The binder covers a largely hydrophobic surface on an alphaproteobacterial CoA pyrophosphatase, where several β-strands lie beside a helix near the C-terminus and acidic residues dot the rim. It is a 72-residue minibinder with three helices. All structures and binding outcomes here come from computational prediction, and none has been measured.

Target sequence: MKDKSDFTHKLPLKASAVLVPIVERGDQLSVMLTKRSSLLKSHSGQVSFPGGRCDDDDLHAMATALREAKEEINLPQSHVEVIGAMEDYETVTGYSVSPVVGFVNPNFNLILQQSEVEDVFEVPLDFILNEKNHTIESIHWRGKKRYYYVFPHEQYKIWGATAAMLVRFARLVNEYEQCAA

Starting binder: MRGMSPEEREEHAREWEAKVREYLQNNPDDREFHKESFRKIQARAAAGGLSPLARRIADAIGSMYLRVLESL

Each design is made from, and compared with, the best one so far, called the reference. Substitutions are always in the binder.

## Design 1: I57V

I57V leaves predicted binding about the same, so the start remains the reference. In the binder's third helix, Ile57 sits against the target's Phe103, Leu125, Phe169 and Val173. Valine, one carbon smaller, loses Leu125 but reaches the others, which appears to be enough.

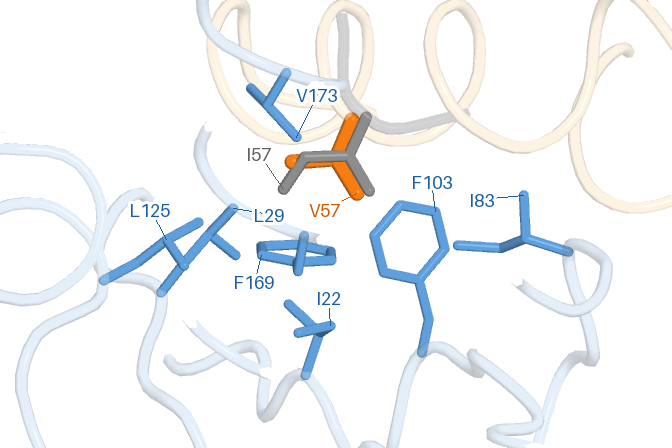
I57V near target Phe103, Leu125, Phe169 and Val173, with the old side chain gray, the new one orange and target residues blue. In every panel, a dashed line is a polar contact in that particular model; the text goes by what most predictions agree on, which may be fewer bonds.

## Design 2: R44H

R44H gives a poorer predicted binder and is dropped. Arg44, in the binder's second helix, forms salt bridges with the target's Glu24 and Glu81. Histidine is shorter and mostly uncharged, and it only grazes Glu81. Losing those bridges may contribute, though contacts elsewhere change too.

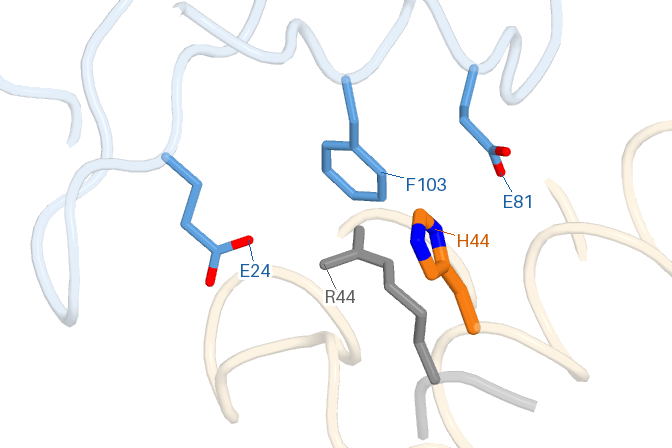
R44H with target Glu24, Glu81 and Phe103.

## Design 3: R44F

With R44F, the design is a comparable predicted binder, and the reference stands. Phenylalanine also gives up both salt bridges and finds no steady partner, so their loss alone cannot explain the histidine result. New contacts may compensate, including a salt bridge from binder Arg9 to target Glu175.

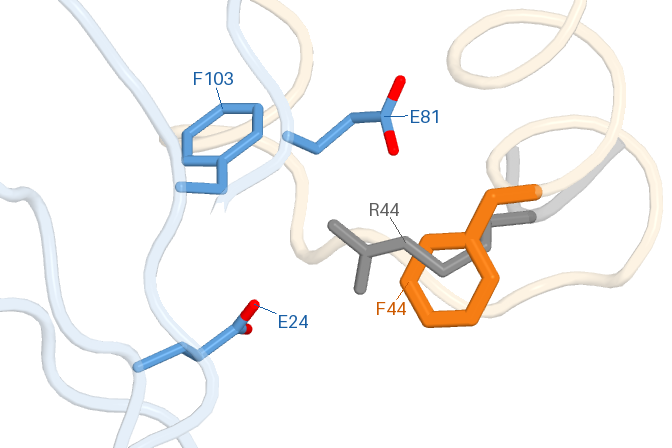
R44F beside the target's Glu24, Glu81 and Phe103.

## Design 4: A60L

A60L makes little difference to predicted binding and is not kept. The binder's Ala60, in helix 3, touches target Val173 and Tyr176, and leucine adds Leu172. However, the neighbouring binder residues Ile57 and Ile61 lose some hydrophobic contacts, so the extra bulk seems only to redistribute the packing.

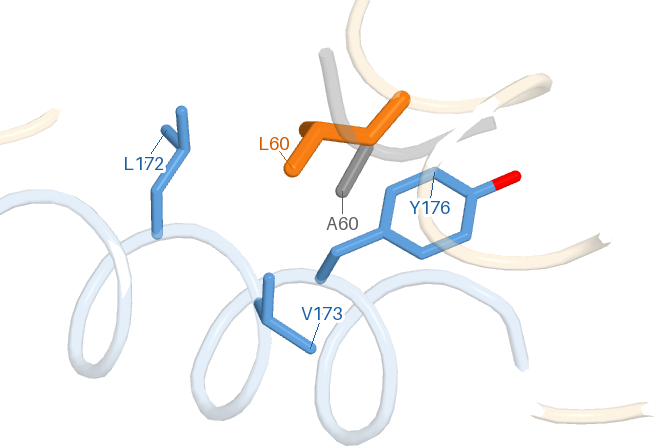
A60L with target Leu172, Val173 and Tyr176.

## Design 5: D30Y

The D30Y design is neither a better nor a poorer predicted binder. Binder Asp30, in helix 2, rests against target His60. Tyrosine keeps that contact, packs against target Met62 and hydrogen-bonds to its backbone. The added contacts bring no evident benefit, and aspartate stays.

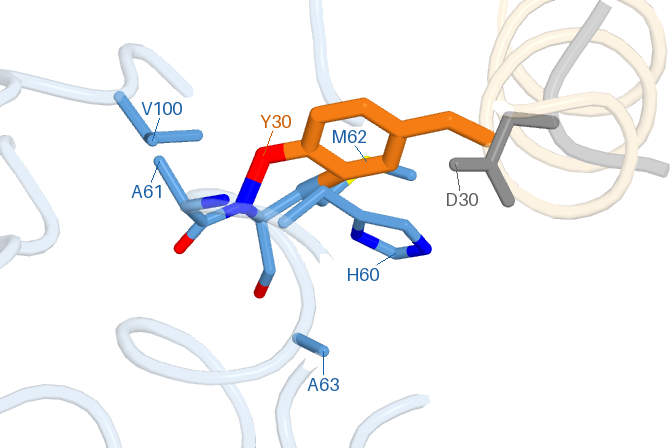
D30Y near target His60, Ala61 and Met62.

## Design 6: H34V and I57F

Together, H34V and I57F make a poorer predicted binder, and both are discarded. In helix 2, binder His34 only brushes target Met62 and Val82, whereas valine settles against Met62. Binder Phe57 keeps the isoleucine's partners and adds target Ile22, Ile83 and Val101. The ring may crowd this patch, but the contacts do not explain the decline, and neither substitution can be blamed alone.

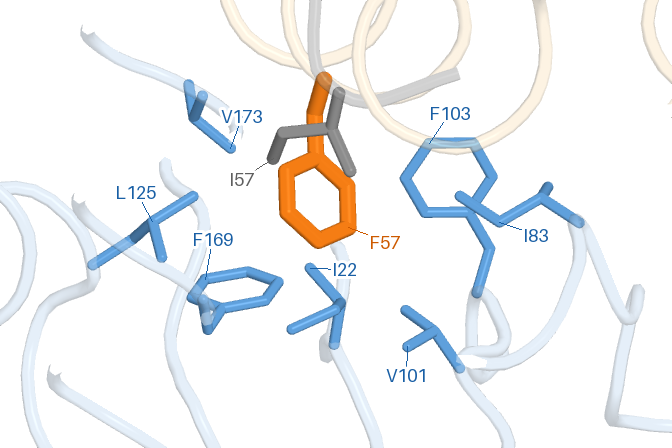
I57F among target Ile22, Ile83, Val101, Phe103 and Phe169.

## Design 7: W16R and Y23T

Predicted binding holds steady with W16R and Y23T, both in helix 1, and the reference is unchanged. Binder Trp16 lies on target Met86 and Glu87, while arginine meets Leu172 instead. Binder Tyr23 lightly touches target His60 and Met62, and threonine makes no lasting contact. Neither aromatic residue seems essential in this background.

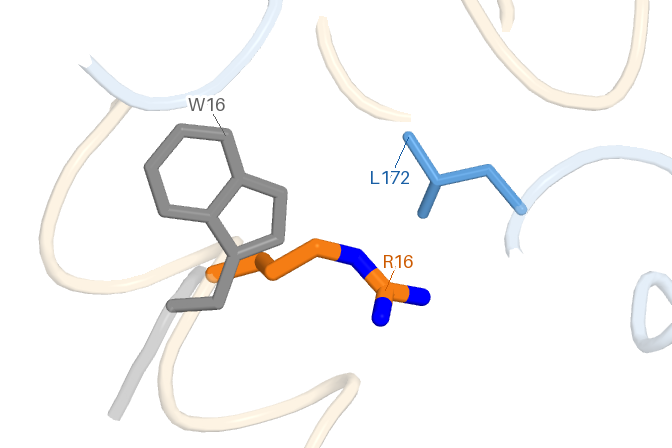
W16R with target Leu172, the old binder overlaid on the new pose.

## Design 8: W16F and I61V

W16F with I61V yields a similar predicted binder, and neither is retained. Binder Phe16 preserves the tryptophan's contacts with target Met86 and Glu87. In helix 3, binder Val61 keeps target Ile83, Gly84 and Val101 but falls short of Phe169 and Leu172. Binder Ala60 picks up Leu172, perhaps offsetting the loss.

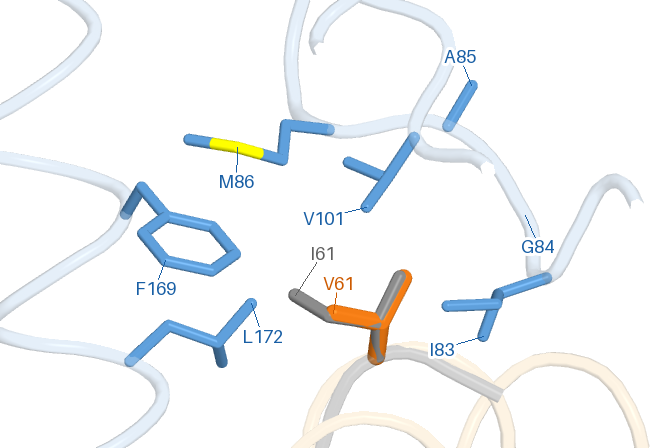
I61V with target Ile83, Gly84, Val101, Phe169 and Leu172.

## Design 9: M1W

M1W has essentially no effect on predicted binding and is left out. The binder's N-terminal methionine skims target Tyr149 and Arg171, while tryptophan lies against Arg168 and Arg171. Aromatic rings pair well with arginine, but such a contact may be worth little on a presumably mobile chain end.

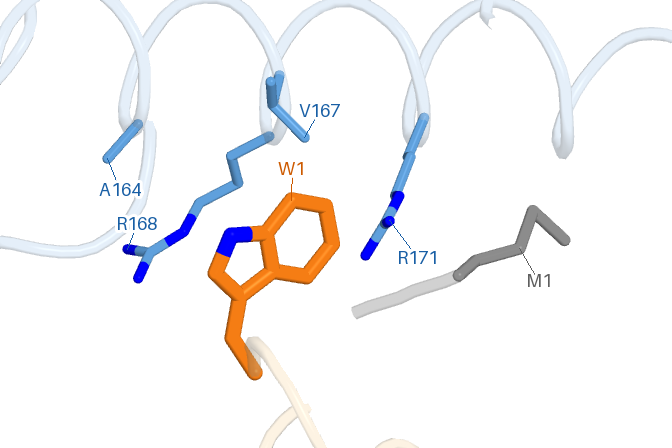
M1W near target Arg168 and Arg171, with the old binder superimposed on the new pose.

## Design 10: F38L

F38L produces a better predicted binder, which becomes the reference. In helix 2, binder Phe38 hardly engages target Ile83, whereas leucine packs against it. Binder Ser37 also gains a hydrogen bond to the backbone of target Val82, although binder Ile61 loses target Phe169. The smaller, more adaptable side chain may let the helix sit more snugly along the strand.

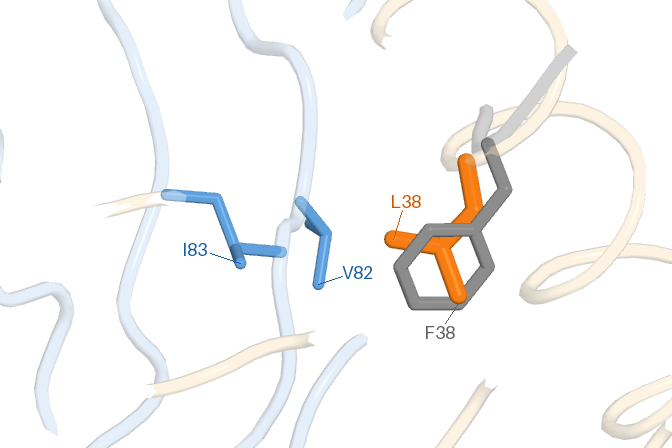
F38L beside target Val82 and Ile83.

## Design 11: Y65H

The Y65H design is a far poorer predicted binder, so tyrosine stays. In the reference, binder Tyr65 in helix 3 lies on target Gly84 and hydrogen-bonds to the backbone of Ala85. Histidine scarcely reaches either. The whole binder shifts, and its Ser37 loses the bond to target Val82, suggesting that the shorter ring cannot hold this strand in this background.

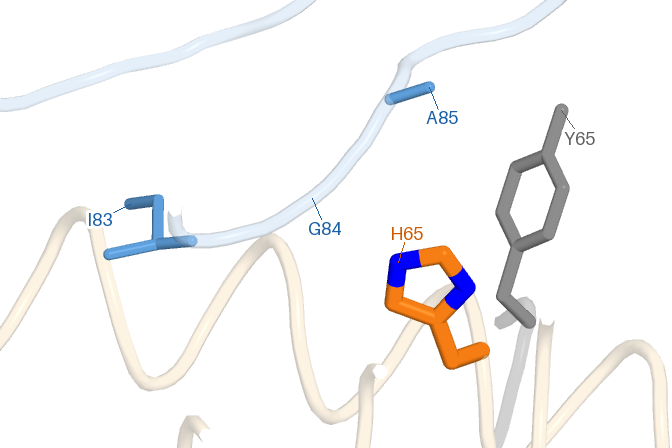
Y65H with target Ile83, Gly84 and Ala85, the old binder overlaid on the new pose.

## Design 12: D59H and Y65F

Combining D59H and Y65F gives a predicted binder on a par with the reference, and neither is adopted. Binder His59, in helix 3, contacts target Tyr176 as aspartate does. Binder Phe65 lacks the tyrosine's hydrogen bond but covers target Gly84 and Ala85, so ring packing may suffice here.

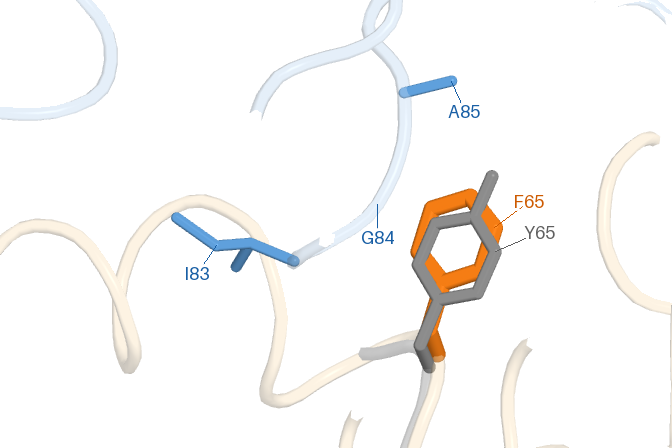
Y65F next to target Ile83, Gly84 and Ala85.

## Design 13: I57V and D59A

A better predicted binder results from I57V with D59A, and both join F38L in the reference. Binder Val57 keeps target Phe103 and Phe169 while losing Leu125 and Val173, and binder Ala59 still touches target Tyr176. Nearby, binder Ala54 gains target Leu29, and binder Ile61 regains Phe169.

Alanine favors a helix more than aspartate does and removes a charge beside a hydrophobic surface, either of which could help. I57V alone was neutral, but that was before F38L, so the credit belongs to the pair.

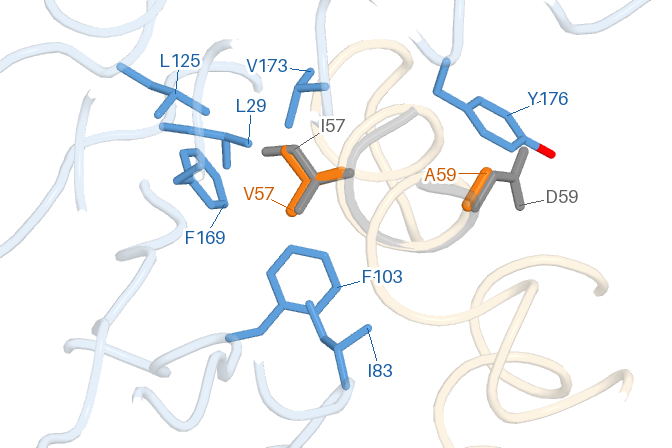
I57V and D59A with target Leu29, Phe103, Phe169 and Tyr176.

## Design 14: Y65H

On this reference, Y65H makes a better predicted binder and is carried forward. Histidine now packs against target Gly84 and Ala85 and preserves the hydrogen bond to the Ala85 backbone. Further off, binder Tyr23 gains hydrogen bonds to the backbone of target Ala61 and Met62, and binder Asn27 bonds to target His60.

Only I57V and D59A separate this design from design 11. They may seat helix 3 so that the shorter ring can reach the strand.

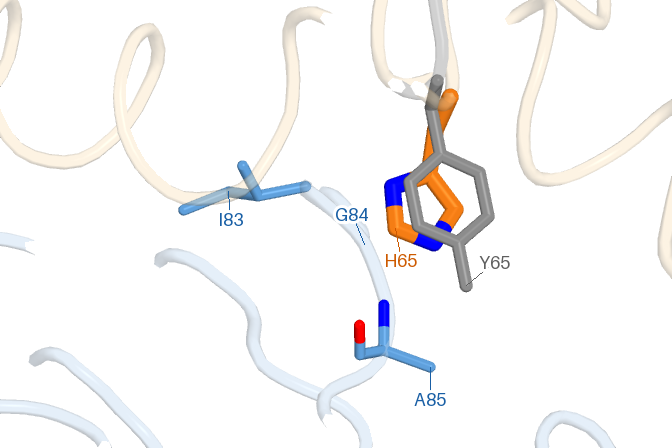
Y65H alongside target Ile83, Gly84 and Ala85.

## Design 15: Y23F

Y23F leaves the design an equivalent predicted binder, and the reference keeps tyrosine. Without the hydroxyl, binder residue 23 loses its hydrogen bonds to target Ala61 and Met62, but the ring stays on Leu59 and adds His60. Those bonds appear dispensable when the ring still packs.

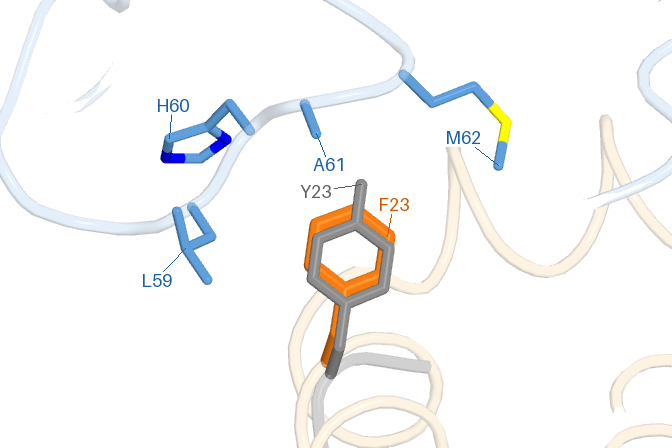
Y23F with target Leu59, His60, Ala61 and Met62.

## Design 16: A59S

A59S turns the reference into a much poorer predicted binder and is rejected. Serine touches target Tyr176 just as alanine does, yet the pose moves: binder His12 loses target Glu87, and binder Trp16 loses target Met86. The local contacts do not explain this. Polarity alone is a doubtful cause, since aspartate and histidine were both accommodated here in earlier backgrounds.

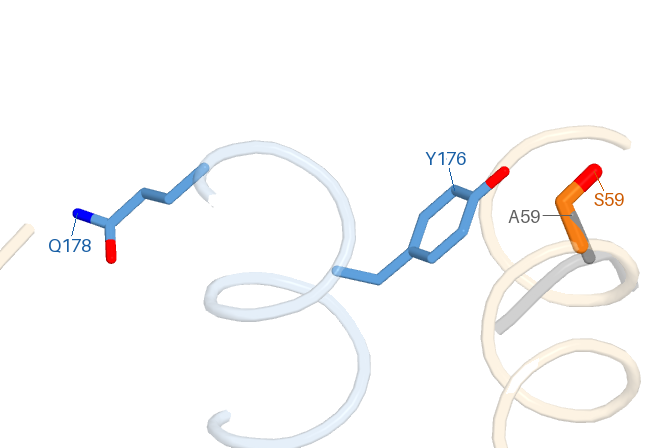
A59S near target Tyr176 and Gln178.

## The final design and what the target favors

Design 14 is the best overall. With F38L, I57V, D59A and Y65H, it is a far better predicted binder than the start, and its interface is modelled with confidence.

Final binder: MRGMSPEEREEHAREWEAKVREYLQNNPDDREFHKESLRKIQARAAAGGLSPLARRVAAAIGSMHLRVLESL

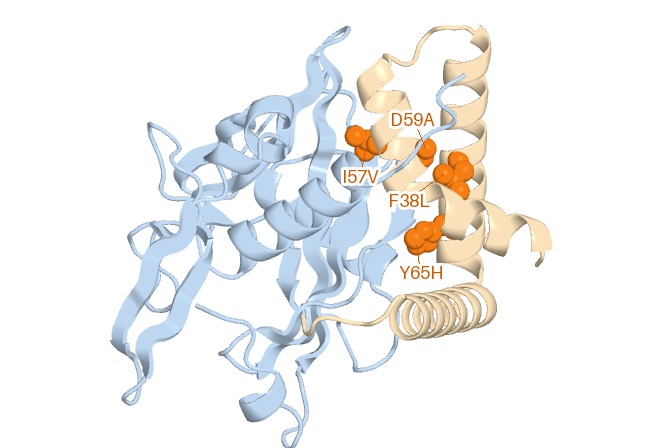
The final complex, with the target pale blue, the binder pale orange and side chains that differ from the start as orange spheres.

The predictions favor modestly sized aliphatic side chains at the centre of the interface. Binder Leu53, Ala54, Val57 and Ile61 cover the hydrophobic patch around target Phe103 and Phe169, while binder Leu38 and Ile41 meet target Ile83. Extra bulk at binder positions 1, 30 and 60 brings no predicted gain, and the H34V and I57F pair is best avoided.

Along the target's backbone from Val82 to Ala85, the best model places hydrogen bonds from binder His34, Ser37 and His65. Position 65 appears to need a ring that reaches target Gly84. Tyrosine or phenylalanine can do so, while histidine is favored only alongside Val57 and Ala59.

At the rim, binder Arg44 complements target Glu24 and Glu81, and the predictions tolerate phenylalanine there but disfavor histidine. Binder positions 16 and 23 are more forgiving. At position 59, facing target Tyr176, the predictions favor keeping alanine and avoiding serine.